The target is a cysteine dioxygenase family protein from Flavobacteriales, and the chain modelled here may be only one domain of it. Enzymes of this family typically use iron to oxidize the thiol of cysteine. The binder is a nanobody, a single antibody domain of 114 residues, that meets its target mainly through three loops, CDR1, CDR2 and CDR3. Residues in both chains are numbered sequentially along the sequences shown.

Target sequence: MNPITTIDQLREELAKGPDQDGYMGILKRVQLDLEKEVLPLCTWSDDHYTRIPLFRNNDCELLLMCWEPHQTSPIHTYDYQEGWMYILQGELCIEQYFTSMLENQLKLIESTRLPEKSIPYLNDYIGFHRGFNCVDRRTISLHIYSLPIETWQVYDEENKRVHSMSVWSDPVRE

Starting binder: QVQLQESGGGLVQAGGSLRLSCAASGSSIRNLRAGWYRQAPGKQREFVAISVLGRTRYAGSVKGRFTISRDNAKNTVYLQMNSLEPEDTAVYYCNVTNGGKYYWGQGTQVTVSA

The predicted pose of the binder on its target:
């Protein structure tokens, strides 16, 4: 299979949809030049990691996410969604939580490091998770979600409650 | 490895009903995401419905008319399609996801005549 070397090629492949390997096979072909294809699209915030939409259709959504050191997502779930990631630079860490006692308490059950150039898969079938940049440098990741995500369930740690919230998007920078 | 076999497609007049079945073999699908997708000629494949761990989600165009269900004892997923419209004409595919890998059936044709 031919390598995918541009964002436009990646969009074209995603528009064809998944095959036997889901979206994993597409991500394994990705060979993007970070400086030419990725860094021009990146935006950075002091307050939160950025979520930059690159492609959306009825079947999937492609996001570019940019993480300053120590930036973290909330503890959240996408209501039984699936995601494939490609860690383009840096490293992400994922904490997985299981609900207990009527969903008022979350218990950490696993922590996983996702190193640079890895292509991890995650689903939210049975619980919540939190992602964060676990290295002292910028992390850049691609995310493919089966079925576009409009809202997520977020655990409010202070009040021990779950809230349904809209996800955010950040503009592409050129 | 999961093998999937769809059945129940056919020709039906607008306003009618059909029930599609997807029998799975090779592994239990009880705890797996299972669903239905469809593809009309000249269009991209589109999501119809999914079921996982007692939860269901539907495409907006079929909500209220289609119902996904399971029989875990038979390792089978169903799609009940009511109030069919000509726009529902497509090949319908059963899908199961296990560990991020997709397993597809061969599809079953549904044709809705005016």
């Amino acid at each position: 299979m031919n390598p995918i070397t541009t964002i436009d090629q990646l969009r074209e492949e995603l528009a064809k949809g998944p095959d036997q390997d889901g979206y994993m096979g597409i991500l394994k072909r990705v060979q993007l030049d970070l400086e030419k294809e990725v860094l021009p699209l990146c935006t950075w915030s002091d307050d939160h990691y950025t979520r930059i939409p690159l492609f959306r259709n009825n079947d999937c959504e492609l996001l570019l996410m940019c993480w300053e050191p120590h930036q973290t997502s909330p503890i959240h779930t996408y209501d039984y969604q699936e995601g494939w990631m490609y860690i383009l630079q840096g490293e992400l860490c994922i904490e997985q939580y299981f609900t207990s006692m009527l969903e008022n308490q979350l218990k950490l059950i696993e922590s996983t490091r996702l190193p640079e150039k890895s292509i991890p898969y995650l689903n939210d079938y049975i619980g919540f998770h939190r992602g964060f940049n676990c290295v002292d440098r910028r992390t850049i990741s691609l995310h493919i979600y089966s079925l576009p995500i409009e809202t997520w369930q977020v655990y409010d740690e202070e009040n021990k409650r779950v809230h349904s919230m809209s996800v955010w998007s950040d503009p592409v920078r050129e | 490895q999961v093998q999937l076999q769809e059945s129940g497609g056919g020709l039906v007049q607008a306003g009618g009903s059909l029930r599609l079945s997807c029998a799975a073999s090779g592994s239990s699908i009880r705890n797996l995401r299972a669903g239905w997708y469809r593809q009309a000629p000249g269009k991209q494949r589109e999501f119809v419905a999914i079921s996982v761990l007692g939860r269901t989600r539907y495409a907006g165009s079929v909500k209220g008319r289609f119902t996904i269900s399971r029989d875990n004892a038979k390792n089978t997923v169903y799609l009940q399609m009511n109030s069919l419209e000509p726009e529902d004409t497509a090949v319908y595919y059963c899908n199961v996801t296990n560990g991020g890998k997709y397993y597809w059936g061969q599809g079953t044709q549904v044709t809705v005549s005016a």

The site combines loop residues (G17, P18, D19, Q20, G22, N58, D59, D79, Y80, S146, L147), strand residues (E82, W84, Y121) and helix residues (A15, K16, Y23). It is rich in aromatic rings and acidic groups. Structures and outcomes alike were computed, and no experiment stands behind them. The starting binder had no reliably modelled placement on the target.

## Trial 1: T97I

The first swap, T97I, replaced a small polar residue in CDR3 with a larger, greasy one. Under T97I, affinity for the target was predicted to go up by a large margin, so the swap was kept. T97 had no dependable contacts to compare, because the start had no settled pose. I97 was modelled against the target's E82 and W84. A likely reason is that a greasy side chain suits the broad ring of W84 better than threonine does.

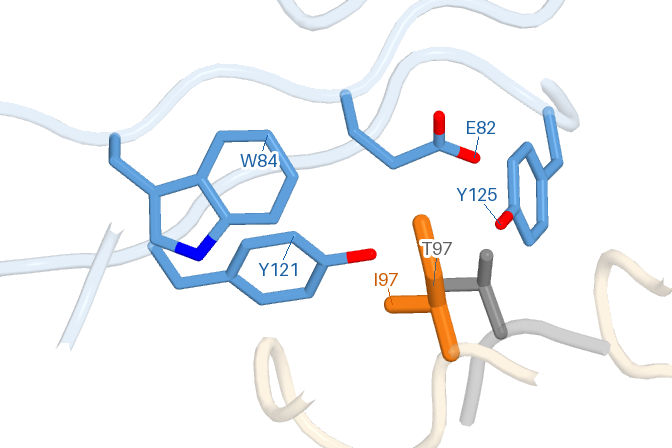
Close-up of T97I with target residues E82, W84, Y121 and Y125; the old side chain is gray, the new one orange and the target's residues blue. Only one of the repeated predictions is pictured each time, with dashes for its possible hydrogen bonds; a bond that most other predictions lack is treated as absent in the text.

## Trial 2: R33D, L53D, R57G

Three swaps were made together on the best design so far: R33D in CDR1, and L53D and R57G in CDR2. In this variant, the interaction with the target was predicted to be severely weakened, and the swaps were dropped. Beforehand, R33 lay against E82 and hydrogen-bonded to S146, L53 sat against Y80 and Y125, and R57 touched L147. Afterwards the model gave no trustworthy placement. Removing two positive charges and adding two negative ones probably suited this acidic site poorly, though the trial cannot say which swap did the damage.

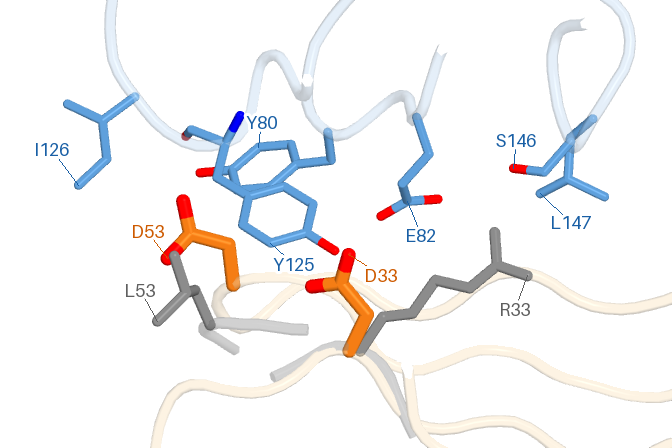
Close-up of L53D and R33D, laid onto the earlier design's pose, with target residues Y80, E82, Y125, I126, S146 and L147.

## Trial 3: G99F

Here G99 in CDR3, a residue with no side chain, became phenylalanine. So, the G99F variant versus the best design so far: it was predicted to bind less tightly, by a plain margin, and was not kept. G99 had made only slight contact with M24 and Y121, and F99 made only slight contact with Y121. Meanwhile, the binder's W104 lost its packing against Q20. The large ring seems to have brought little contact of its own while disturbing a neighbor.

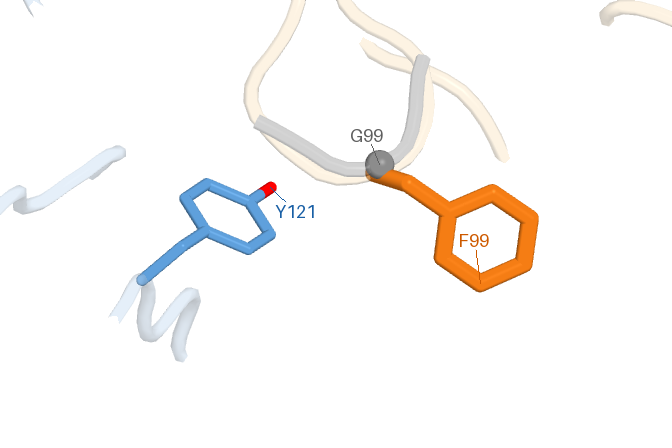
Close-up of G99F with target residue Y121.

## Trial 4: L53Y, I97Y, G100A

This trial joined L53Y in CDR2 with I97Y and G100A in CDR3. Entry — L53Y, I97Y, G100A, binder against the target: a large predicted regression from the best design so far, which stood unchanged. In that design, L53 packed against Y80 and Y125, I97 against E82 and W84, and the backbone of G100 hydrogen-bonded to W84. None of these contacts could be traced in the variant, whose pose was uncertain. The added bulk in CDR3 may have been hard to fit, but the three effects cannot be separated here.

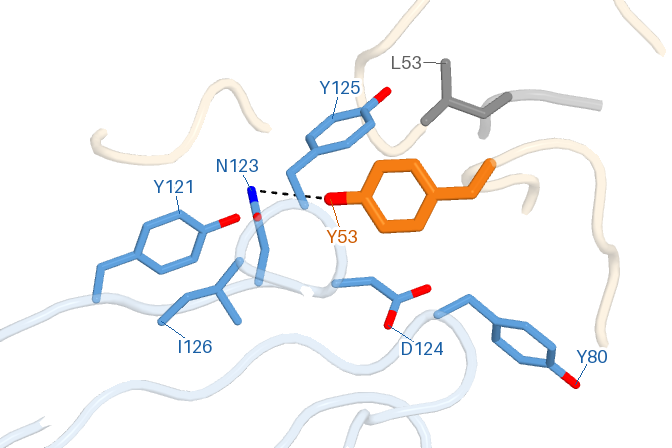
Close-up of L53Y with target residues Y80, Y121, N123, D124, Y125 and I126.

## Trial 5: G100W

A single swap put tryptophan, the largest side chain, at G100 in CDR3. Applied to this binder, G100W was predicted to be strongly detrimental to binding the target, and it was discarded. The hydrogen bond from the backbone of G100 to W84 no longer appeared in any dependable pose. Since glycine has no side chain, the likeliest problem is sheer size at a point where the binder's backbone runs close to the target.

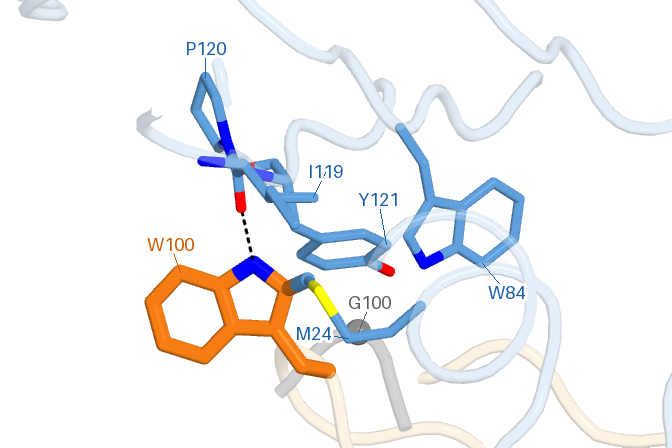
Close-up of G100W with target residues M24, W84, I119, P120 and Y121.

## Trial 6: R55Y

In CDR2, R55 was exchanged for tyrosine. With R55Y in place, the binder was predicted to outperform the best design so far by a plain margin, and the swap was carried forward. R55 had both hydrogen-bonded to Y80 and packed against it. Y55 kept only the packing, and L53 lost its own contact with Y80. Contact for contact, this looks like a loss, so the gain is not fully explained; one aromatic ring resting against another may be part of it.

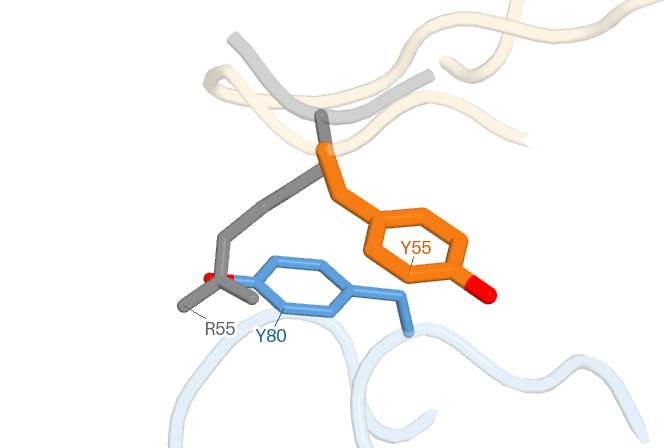
Close-up of R55Y with target residue Y80.

## Trial 7: Y102T

Next, Y102 in CDR3 was cut down to threonine. Under Y102T, affinity for the target was predicted to go up by a plain margin, and the variant became the best design so far. Y102 had touched P18, G22, Y23 and W84, whereas T102 kept only P18. The whole pose shifted, however. The binder's Y37 now packed on G17 and D59 and hydrogen-bonded to D59, while R33 left E82 and F47 lost its contacts with D59 and L147. The smaller side chain probably allowed the binder to settle differently.

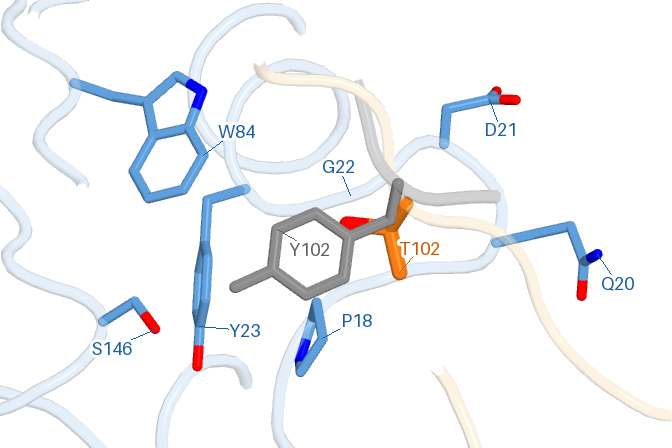
Close-up of Y102T with target residues P18, Q20, D21, G22, Y23, W84 and S146.

## Trial 8: V52W, Y58L, I97Y

Two CDR2 swaps, V52W and Y58L, were combined with I97Y in CDR3. In this variant, the interaction with the target was predicted to be severely weakened, and none of the three was kept. V52 had packed on Y80, I97 on W84, and the backbone of Y58 had hydrogen-bonded to N58 of the target. The variant's model offered no secure pose in which to find them. Larger rings at 52 and 97 may have crowded the interface, but this trial does not isolate either.

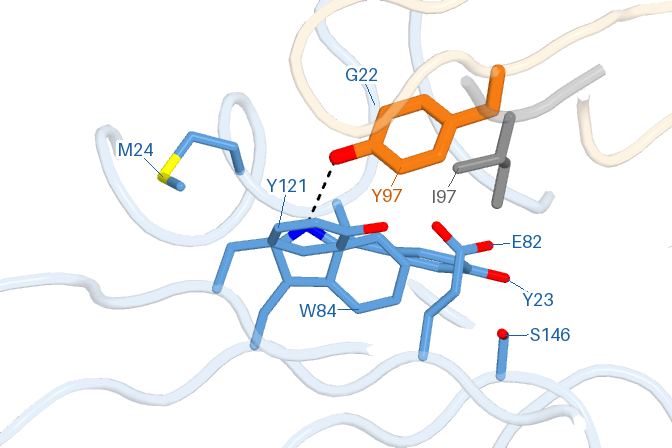
Close-up of I97Y with target residues G22, Y23, M24, E82, W84, Y121 and S146.

## Trial 9: R33I

At position 33 in CDR1, arginine gave way to isoleucine, which is greasy and uncharged. So, the R33I variant versus the best design so far: it was predicted to bind far more weakly, and R33 stayed. In the current pose, R33 formed a salt bridge with D59 and a hydrogen bond to S146. Isoleucine can make neither, and the model lost its confident placement. The missing positive charge opposite D59 is the likely cause.

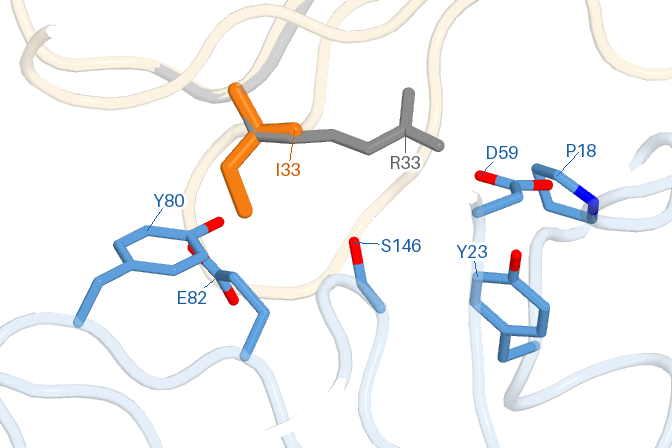
Close-up of R33I, laid onto the earlier design's pose, with target residues P18, Y23, D59, Y80, E82 and S146.

## Trial 10: N31G, R33K, G99E

Three swaps came together: N31G and R33K in CDR1, and G99E in CDR3. Entry — N31G, R33K, G99E, binder against the target: a plain predicted improvement on the best design so far, so all three were carried forward. K33 kept the salt bridge with D59 and hydrogen-bonded to the backbone of D59 and S146. Position 31 had no steady contact before or after, and position 99 only grazed Y121 both times. V52 gained L147 and I97 gained Y23, while R57 lost L147. Keeping a positive charge near D59 fits the result, but credit cannot be divided among the swaps.

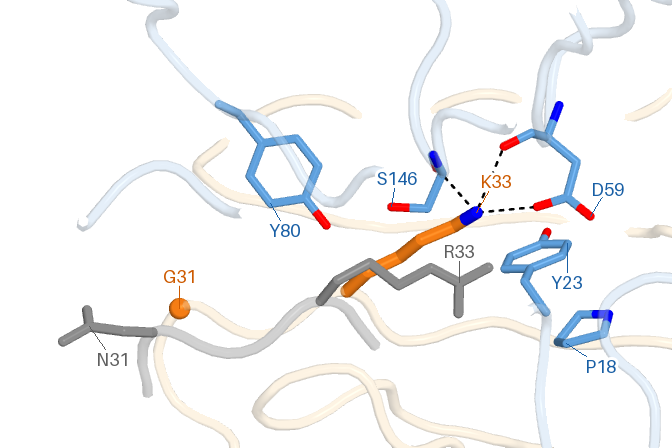
Close-up of R33K and N31G with target residues P18, Y23, D59, Y80 and S146.

## Trial 11: Y58L

Y58 in CDR2 was changed to leucine, this time alone. Applied to this binder, Y58L was predicted to be neutral for binding the target, and Y58 was retained. The hydrogen bond to N58 of the target comes from the binder's backbone, and it was present with either residue. That probably explains why the side chain mattered so little.

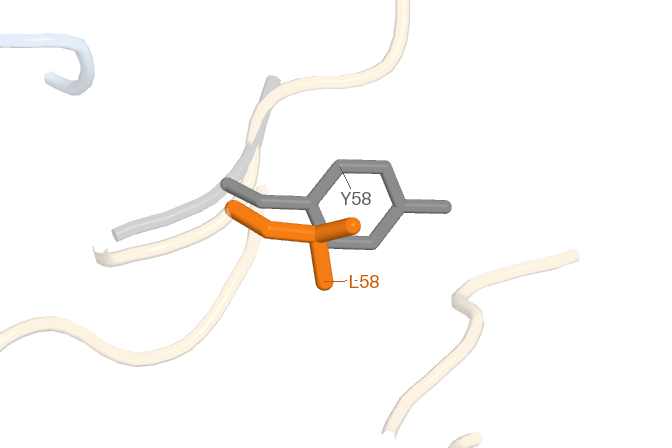
Close-up of Y58L, with no target residue close enough to be drawn.

## Trial 12: K33R, K101N, T102Y

This set paired K33R in CDR1 with K101N and T102Y in CDR3. With all three in place, the binder was predicted to underperform the best design so far by a large margin, and they were set aside. The pose shifted again: R33 turned to E82 and S146, Y102 reached P18, G22, Y23 and W84, and N101 grazed M24. Y37 lost its contacts with G17 and D59. More contacts at 102 did not mean a better prediction, perhaps because the bulky tyrosine favored a poorer overall placement.

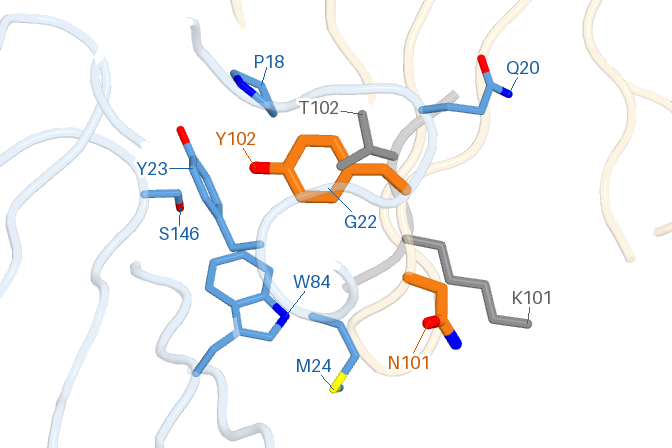
Close-up of T102Y and K101N with target residues P18, Q20, G22, Y23, M24, W84 and S146.

## Trial 13: T102W

T102 in CDR3 was then replaced by tryptophan on its own. Under T102W, affinity for the target was predicted to go down by a large margin, and threonine stayed. T102 had packed against P18; with W102, no pose could be relied on. Size is again the plausible reason, as tryptophan is far larger than threonine.

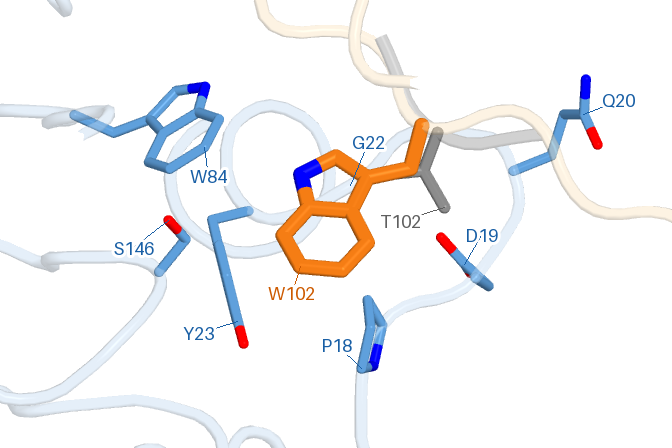
Close-up of T102W with target residues P18, D19, Q20, G22, Y23, W84 and S146.

## Trial 14: L53Y

L53Y, in CDR2, was now tried without companions. In the L53Y variant, the interaction with the target was predicted to be preserved, with no real change, and L53 was kept. L53 packed on Y80; Y53 did so too, and added packing on D79 and a hydrogen bond to D124. Why these extra contacts brought no predicted gain is not evident from the model.

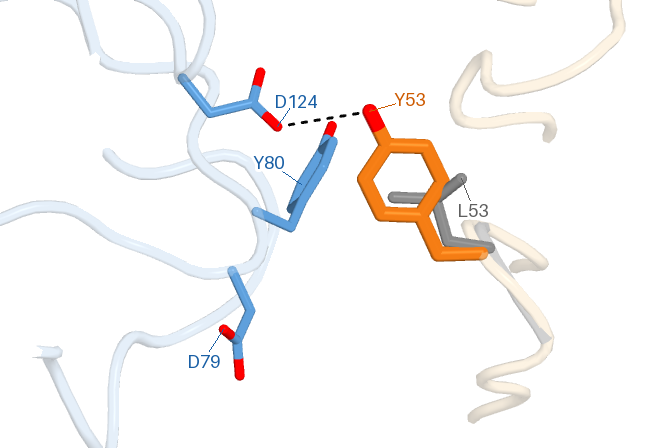
Close-up of L53Y with target residues D79, Y80 and D124.

## Trial 15: R57D

Finally, R57 in CDR2 was swapped for aspartate, reversing its charge. So, the R57D variant versus the best design so far: it was predicted to bind far more weakly, and R57 remained. Both residues packed on N58 of the target, so the listed contact does not explain the drop. A negative charge close to the target's D59 may be unfavorable.

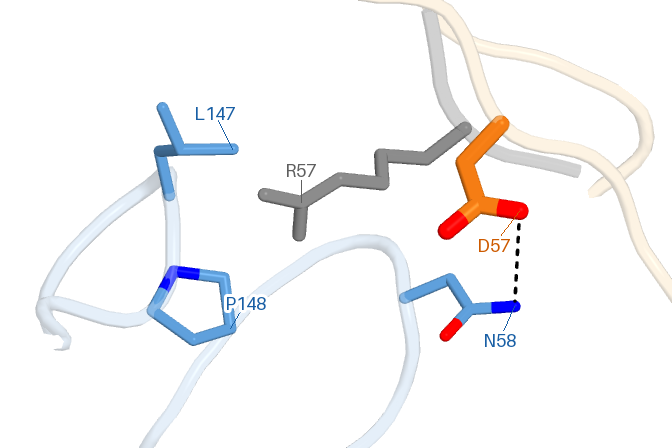
Close-up of R57D with target residues N58, L147 and P148.

The overall best was therefore the design from trial 10, carrying T97I, R55Y, Y102T, N31G, R33K and G99E. It was predicted to be far better than the start, with a confidently modelled interface.

Final binder: QVQLQESGGGLVQAGGSLRLSCAASGSSIRGLKAGWYRQAPGKQREFVAISVLGYTRYAGSVKGRFTISRDNAKNTVYLQMNSLEPEDTAVYYCNVINEGKTYWGQGTQVTVSA

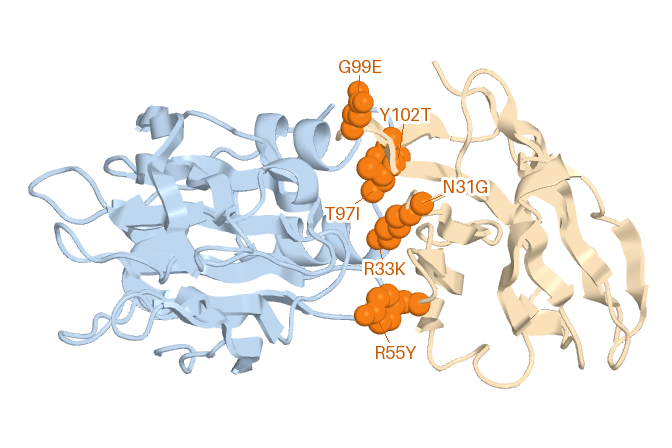
The whole final complex, with the target in pale blue, the binder in pale orange and the side chains that differ from the start as orange spheres.

## What this target wants from a binder

The predictions favor a positive side chain at binder position 33, facing D59 and S146. Lysine and arginine both paired with D59, while isoleucine alone was costly. Position 57 also favors arginine over aspartate, even though its visible contact is modest.

In CDR3, position 97 favors a greasy, medium-sized residue against Y23 and W84. Isoleucine served well, and tyrosine failed twice, though always alongside other swaps. Position 100 is best left as glycine, whose backbone hydrogen-bonds to W84 and Y121 in the final model; tryptophan failed there alone, and alanine failed in company. Position 102 favors small threonine beside P18 over tryptophan, and probably over tyrosine. Phenylalanine at 99 is best avoided; glutamate was accepted there as part of a set.

CDR2 is more forgiving in places. Leucine and tyrosine were equivalent at 53, where both packed on Y80, and also at 58, where the backbone makes the contact. Tyrosine was preferred to arginine at 55, yet it holds no steady contact in the final model, so the reason remains open.

The framework contributes too: Y37 and F47 meet D59, Q44 and R45 meet K16, and W104 meets P18 and D19. None of these was varied, so keeping them is a cautious choice, not a tested rule. Overall, the predictions favor positive charge near D59, greasy contact with W84 and Y80, and little bulk where CDR3 runs close to the target.